Q: What is the target?

A: It is the bacterial UPF0235 protein A2W26_06695. The site spans a helix, neighbouring strands and a loop.

Q: The binder is a nanobody, and both chains are numbered sequentially.

Target: MCVGVRVSPSSSRVEVRGPYGERLKVALSAPPEDNRANHQLEEVLAEWLDVGREQVGVQAGHASRDKVVAFTGIDQAELRTRLERLLRERQERTGAR

Starting binder: QVQLVESGGGSVQAGGSLRLSCAASGSISGISFMGWYRQAPGKQRELVAAIYPFMGPAYADFVKGRFTISRDNAKNTVYLQMNSLKPEDTAVYYCKAGNPFFAISDMSLPYWGQGTQVTVSS

Co-folded model of the target and the binder:
């Protein structure tokens, strides 16, 4: 199953930045060159969403800031729950907006 | 099949206010995201504001507190209250509905409204 992501590479912080329309907005420290941002994105999403690294892969948008990330071996309802928790926790840390 | 109908656009002078509405009808049981986008002539469509059931409203940076999105769940309608309007807010405003985060391979058919023109003169 797939999740839409908007990436900000070469950032000073690696973090979820919030929703962006139907996408998850993510800041990454890696530069965009040589798939580095894509590899970092896969790594941090695996960590944040508590899935194995092999369960996460950039499926489309390899050279774009707008990416599609595939997840395998996790139920869609569970993945949605984890994504919503990740965003809710981000919002609590930055104050209600 | 979902229909989205926008209304409330028009012409105002800078500093004025408008309230946009978007009513959703049809097979709406799968919709949890509703939001507003805008497109100025010669530019790409950009997010303005969205409302999410799990965290409430979110706004683009350029909004800077001037716009407020709200939702009437009983009517399946979202509103965009636009205050302190500037000429750069001139655009066609589009309502969008869907299911956030999941890149829908079937989203070859996104649910967009017809658009409503907002014109702000200096």
């Amino acid at each position: 199953m797939c999740v839409g992501v908007r990436v900000s590479p070469s950032s000073s912080r690696v973090e979820v930045r919030g929703p962006y329309g139907e996408r998850l907005k993510v800041a990454l420290s890696a530069p965009p060159e040589d798939n580095r941002a894509n590899h970092q994105l896969e790594e941090v999403l695996a960590e944040w969403l508590d899935v194995g690294r092999e369960q996460v892969g950039v499926q489309a948008g390899h050279a774009s800031r707008d990416k599609v990330v595939a997840f395998t071996g996790i139920d869609q309802a569970e993945l949605r729950t984890r994504l919503e928790r990740l965003l809710r926790e981000r919002q609590e840390r930055t104050g209600a907006r | 099949q979902v229909q989205l109908v926008e209304s409330g656009g028009g012409s105002v002078q800078a500093g004025g206010s408008l309230r946009l509405s978007c009513a959703a009808s049809g097979s709406i049981s799968g919709i949890s995201f509703m939001g507003w986008y805008r497109q100025a002539p010669g530019k790409q469509r950009e997010l303005v504001a969205a409302i999410y059931p799990f965290m409430g409203p979110a706004y683009a940076d350029f909004v800077k507190g001037r716009f407020t999105i709200s939702r009437d769940n009983a009517k399946n309608t979202v509103y965009l209250q636009m205050n302190s309007l500037k000429p750069e807010d001139t655009a066609v405003y589009y309502c969008k509905a869907g299911n956030p985060f999941f890149a829908i391979s079937d989203m070859s058919l996104p649910y967009w409204g017809q658009g409503t023109q907002v014109t702000v003169s200096s």

How are variants judged?

A: Each is compared with the parent, the best design so far. All structures and outcomes come from computation, not experiment.

Q: What does Met55Tyr/Asn99Met do?

A: Met55 in CDR2 rests against the target's Pro19 and Gln91, and Asn99 in CDR3 hydrogen-bonds to its Arg80. The variant outperforms the start in silico and becomes the parent. Tyr55 meets target Pro19 and Leu87, a nonpolar surface that plausibly suits a ring. Met99 contributes little contact, and binder Phe54 leaves the helix.

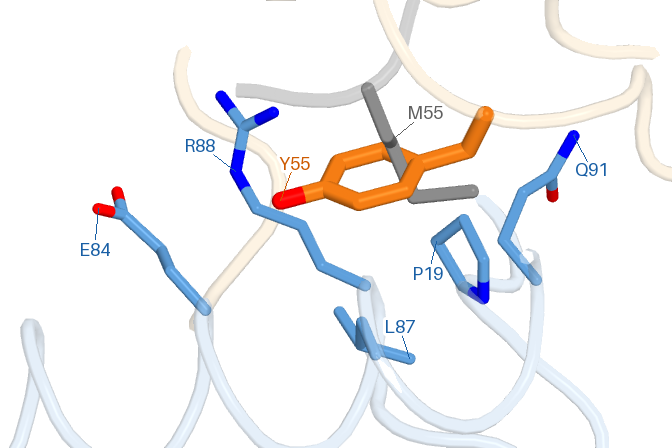
Met55Tyr near target Pro19, Leu87 and Gln91, with the old side chain gray, the new one orange and target residues blue. Only one of the repeated predictions is pictured each time, with dashes for its possible hydrogen bonds; some don't hold up in repeat predictions, and the text doesn't count them.

Q: And Phe101Asn/Phe102Gly in CDR3?

A: Phe101 lies against target Arg23, Leu24, Leu83 and Leu87, with a backbone hydrogen bond to Glu22; Phe102 skims the target's N-terminal strand. In silico, this pair underperforms. Asn101 only grazes the helix and Gly102 only Glu22, so lost hydrophobic burial is the likely cost.

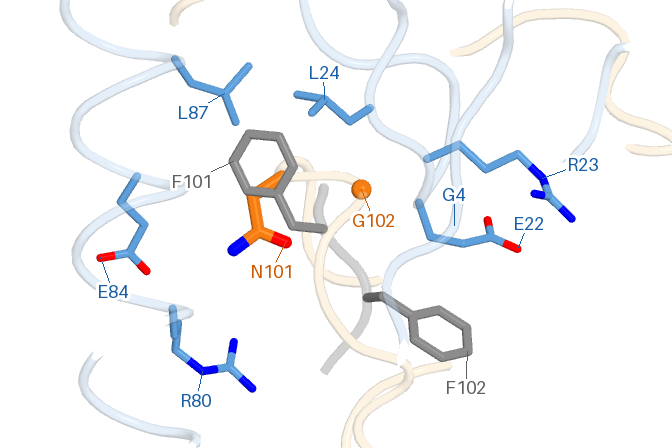
Phe101Asn/Phe102Gly near target Glu22, Leu24 and Leu87, with the old binder overlaid on the new pose.

Q: What about Phe33Ala/Ala50Glu?

A: Phe33 in CDR1 covers target Gly21 and Glu22, while Ala50 in CDR2 brushes Gly21. The variant underperforms badly in silico, with no reliable placement. Removing the ring and adding an acid near the target's Glu22 could each be responsible.

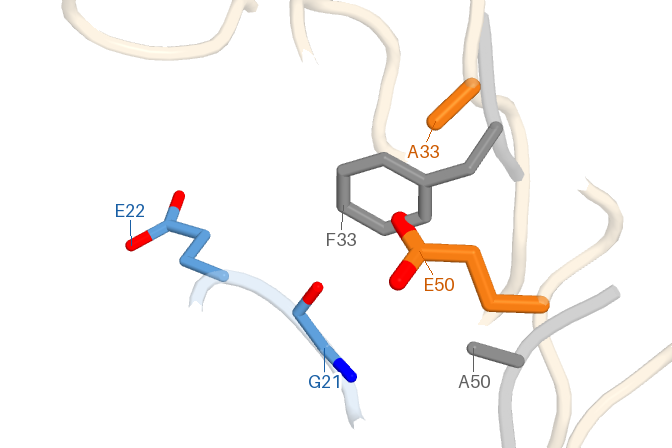
Phe33Ala/Ala50Glu beside target Gly21 and Glu22.

Q: How does Tyr55Arg/Phe102Ser fare?

A: Tyr55 sits on target Pro19 and Leu87, and Phe102 makes only light contacts. This one underperforms by a wide margin in silico. Arg55 keeps Pro19, reaches Gln91 and hydrogen-bonds to Leu87's backbone, but binder Ala58 loses target Tyr20. The new bond apparently cannot offset losing both rings.

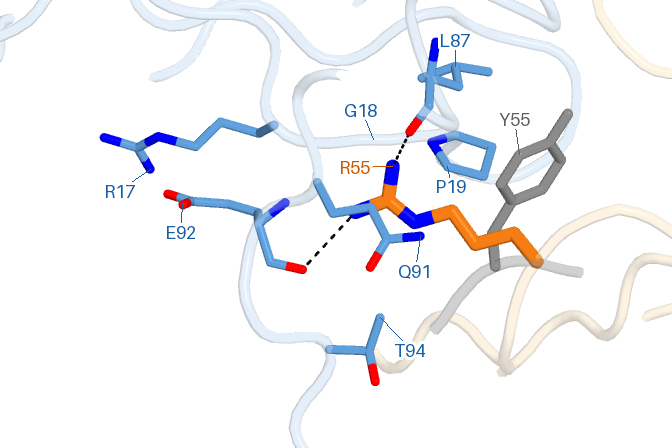
Tyr55Arg among target Pro19, Leu87 and Gln91.

Q: What happens with Tyr52Asn/Tyr59Ser/Ile104Glu?

A: Tyr52 in CDR2 contacts target Pro19 and hydrogen-bonds to the backbone of Tyr20 and Gly21. Tyr59 just reaches target Tyr20, and Ile104 target Cys2. The result underperforms severely in silico, and its position is uncertain. Tyr52 has the most to lose, making it the main suspect.

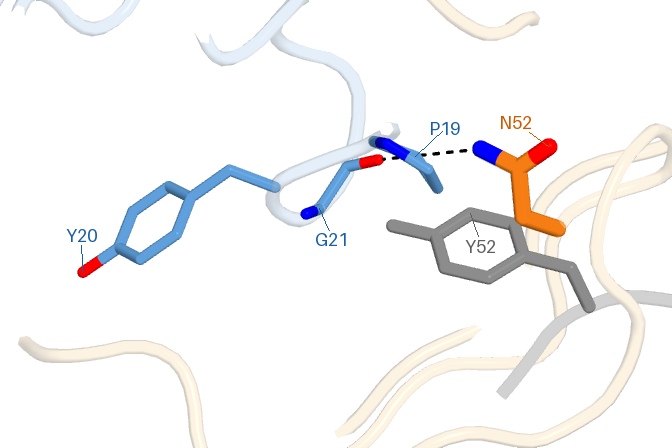
Tyr52Asn beside target Pro19, Tyr20 and Gly21.

Q: And Pro100Arg/Phe102His?

A: Pro100 in CDR3 lightly touches target Gly21, Glu22 and Arg80; Phe102 is similarly peripheral. The variant underperforms in silico, although Arg100 forms a salt bridge with target Glu84. His102 remains marginal. Perhaps polar side chains cost more to shield from water here than the bridge returns.

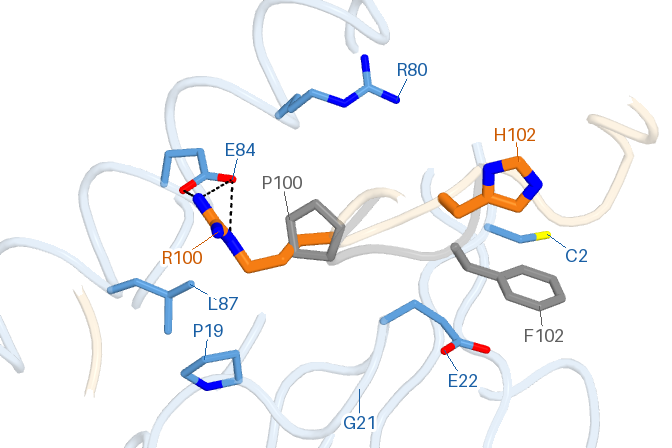
Pro100Arg/Phe102His near target Glu22, Arg80 and Glu84.

Q: What does Ala58Gly/Phe101Leu do?

A: Ala58 leans on target Tyr20, and Phe101 lies between the target's strand and helix. In silico, it underperforms heavily. The binder shifts, Gly58 loses contact, and Leu101 only skims target Gly21, Glu22 and Leu87, without the backbone bond. Hydrophobicity alone may not suffice at 101, though Gly58 could share the blame.

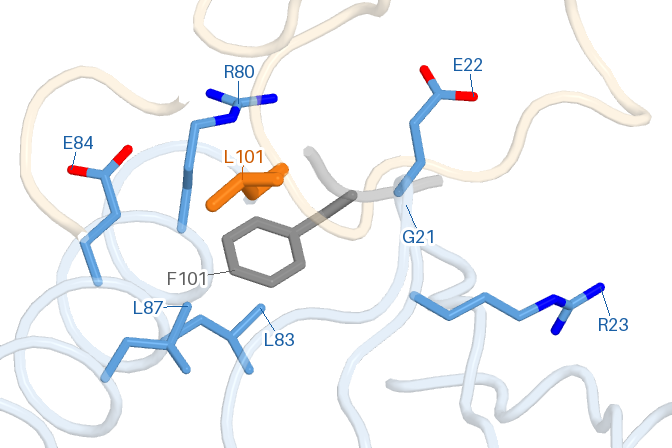
Phe101Leu near target Gly21, Glu22 and Leu87.

Q: How about Pro100Leu/Phe102Ile?

A: Both old residues make only glancing contacts, including with target Glu22. The variant outperforms the parent in silico and replaces it. Leu100 settles against Glu22, Ile102 stays peripheral, and binder Phe101 now reaches target Val3. These aliphatic neighbours may help seat the ring.

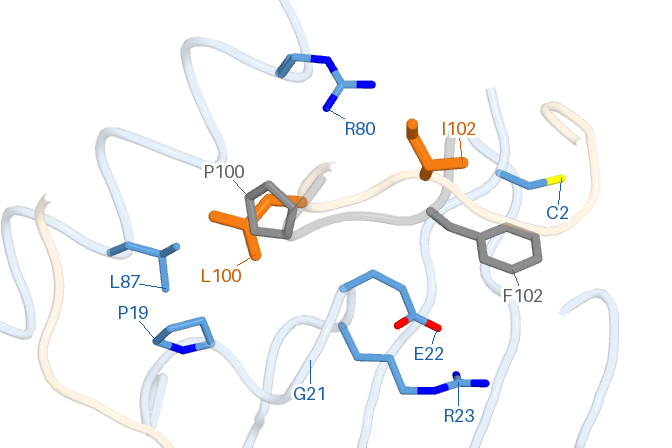
Pro100Leu/Phe102Ile near target Cys2, Glu22 and Arg80.

Q: And Leu100Glu/Ala103Ser?

A: Leu100 rests on target Glu22, and Ala103 on target Cys2. This pair underperforms in silico. Glu100 hydrogen-bonds through its backbone to target Arg80, Ser103 makes faint contacts, and binder Phe101 trades target Val3 for Pro19. An acid probably suits the neighbourhood of Glu22 less than leucine does.

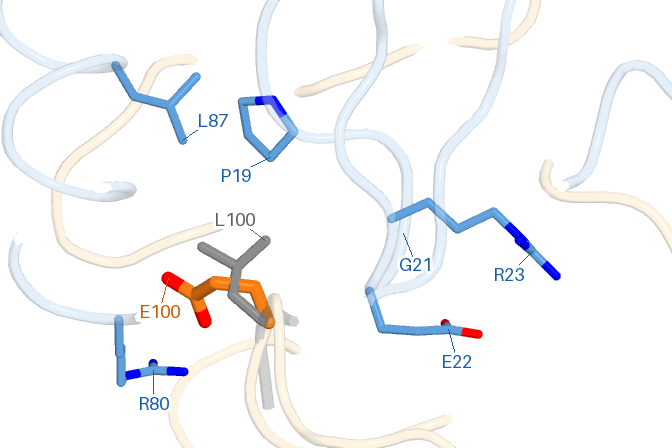
Leu100Glu near target Glu22 and Arg80.

Q: What follows from Phe101Arg/Ile102Asp/Ile104Tyr?

A: Phe101 contacts target Val3, Leu24, Leu83 and Leu87, whereas Ile102 hardly meets the target and Ile104 has no consistent contact. The variant underperforms drastically in silico, and no dependable complex emerges. Putting a charge into that hydrophobic pocket is the likeliest cause.

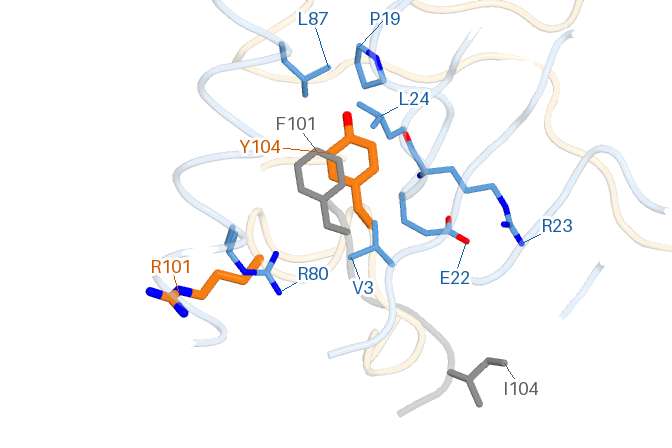
Phe101Arg/Ile104Tyr near target Val3, Leu24 and Leu87, with the variant overlaid on the parent's pose.

Q: What about Tyr55Arg/Gly56Asn?

A: Tyr55 covers target Pro19 and Leu87, and Gly56 grazes Pro19 and Gln91. In silico, the variant underperforms. Arg55 retains only Leu87, and Asn56 makes no lasting contact. Both Arg55 variants lose ground, suggesting that this patch prefers the ring.

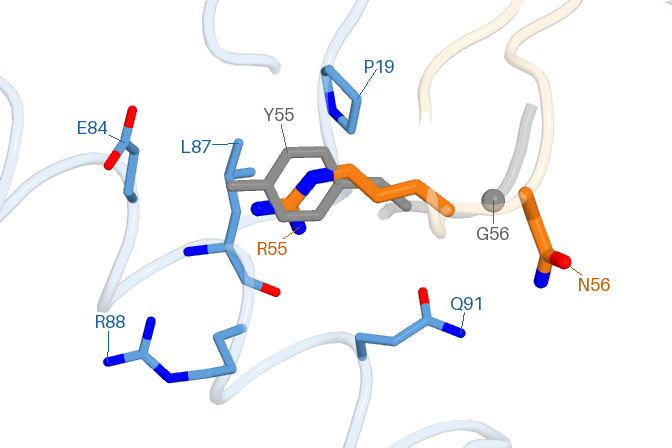
Tyr55Arg/Gly56Asn near target Pro19, Leu87 and Gln91.

Q: And Ser32Glu/Phe54Lys/Ala103Leu?

A: Ser32 in CDR1 has no regular partner, Phe54 brushes target Gln91, and Ala103 touches target Cys2. The trio outperforms in silico and becomes the parent. Glu32 forms a salt bridge with target Arg80, despite the like-charged Glu84 nearby. Lys54's backbone hydrogen-bonds to Gln91, while Leu103 loses contact. The new polar pairings may explain the gain, but no change is isolated.

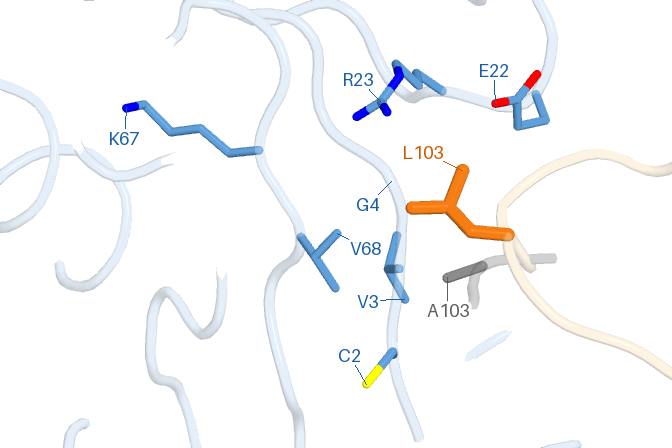
Ala103Leu with target Cys2, Val3 and Val68.

Q: How does Phe33Met/Leu103Phe fare?

A: Phe33 lies over target Gly21 and Glu22, and Leu103 has no steady partner. This variant underperforms in silico. Met33 keeps those neighbours and Phe103 gains target Met1 and Gln76, but binder Tyr37 loses its hydrogen bond to Glu22. A flexible methionine may support that arrangement less well than a ring.

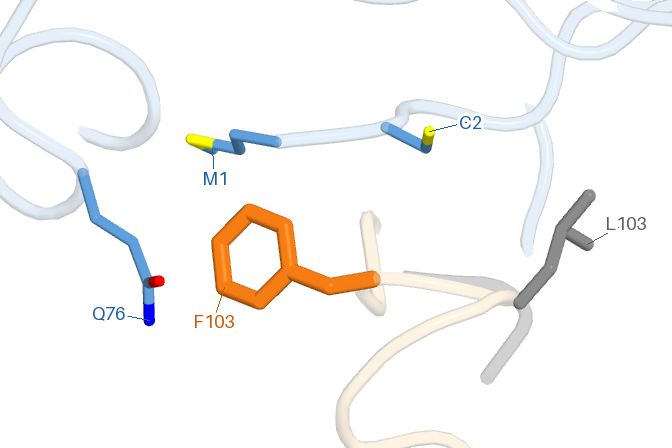
Leu103Phe near target Met1, Cys2 and Gln76, with the old binder overlaid on the new pose.

Q: What does Lys96Phe/Phe101Asn do?

A: Lys96 in CDR3 forms a salt bridge with target Glu22, and Phe101 occupies the pocket by Val3, Leu83 and Leu87. In silico, the pair underperforms sharply. The binder moves: Phe96 meets target Gly21, Asn101 keeps only Arg80, Phe33 leaves the loop, and Ile104 lands on the helix. Losing both bridge and ring probably unseats it.

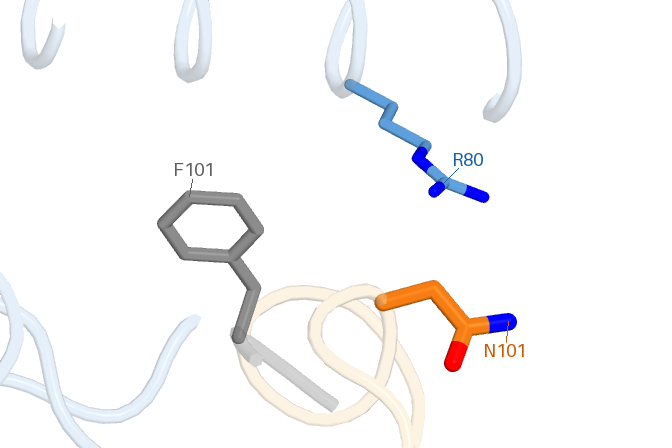
Phe101Asn beside target Arg80, with the old binder overlaid on the new pose.

Q: And Leu100Arg/Leu103Gln?

A: Leu100 contacts target Glu22 and hydrogen-bonds through its backbone to Arg80; Leu103 is unengaged. The variant underperforms in silico. Arg100 keeps that bond and bridges to target Glu84, but gives up Glu22, while Gln103 skims target Gln76. Again, a salt bridge at 100 seems a poor trade for nonpolar contact.

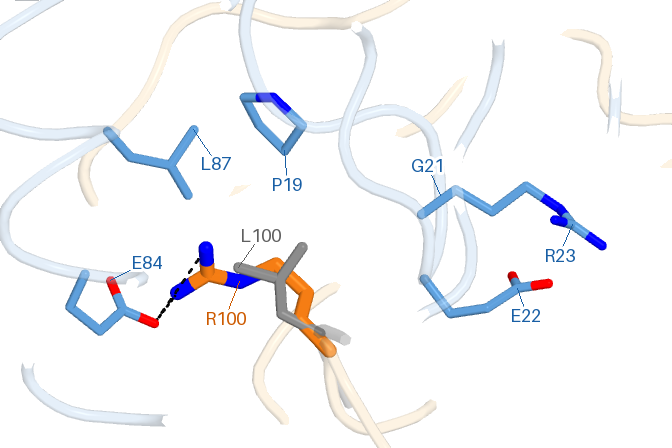
Leu100Arg near target Glu22 and Glu84.

Q: What about Glu32Asp/Leu103Phe?

A: Glu32 pairs with target Arg80 close to Glu84, and Leu103 remains free. The variant roughly matches the parent in silico, so the parent stays. Asp32 keeps the bridge without crowding Glu84. Phe103 contacts target Val68 and makes a backbone hydrogen bond with Cys2. The contacts do not explain why this brings no gain. The tie does hint that Phe33Met caused the earlier loss alongside Leu103Phe.

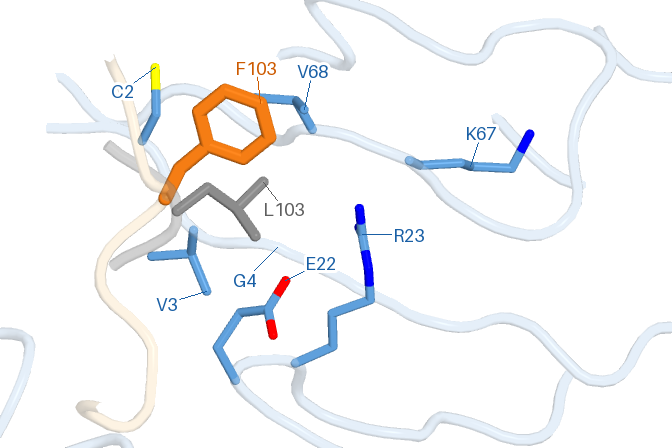
Leu103Phe near target Cys2 and Val68.

Q: Which design is best overall?

A: The one carrying Ser32Glu/Phe54Lys/Met55Tyr/Asn99Met/Pro100Leu/Phe102Ile/Ala103Leu. It far outperforms the start in silico, with a confidently predicted interface.

Final binder: QVQLVESGGGSVQAGGSLRLSCAASGSISGIEFMGWYRQAPGKQRELVAAIYPKYGPAYADFVKGRFTISRDNAKNTVYLQMNSLKPEDTAVYYCKAGMLFILISDMSLPYWGQGTQVTVSS

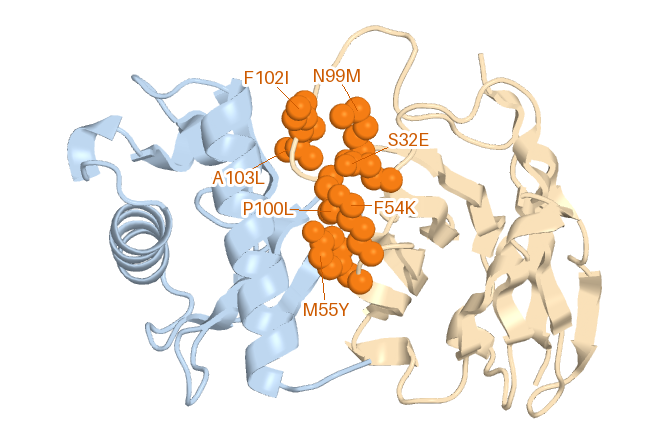
The final complex, with the target pale blue, the binder pale orange and side chains that differ from the start as orange spheres.

Q: What does this target want from a binder?

A: The predictions favor an aromatic anchor, Phe101, against target Val3, Leu83 and Leu87, with its backbone bonded to Glu22 and aliphatic neighbours at 100 and 102. They favor rings around the target's loop: Phe33 over Gly21 and Glu22, Tyr52 bonding to the backbone, and Tyr55 spanning Pro19 and Leu87.

Polar partners complete the modelled interface. Binder Lys96 and Tyr37 engage target Glu22, an acid at 32 meets Arg80, and framework Asp61 pairs with target Lys25 and Arg65.

The predictions argue against shrinking those rings, putting charge at 55, 100 or 101, making 102 polar, or giving up Lys96. Since the changes come in groups, each individual preference remains an inference.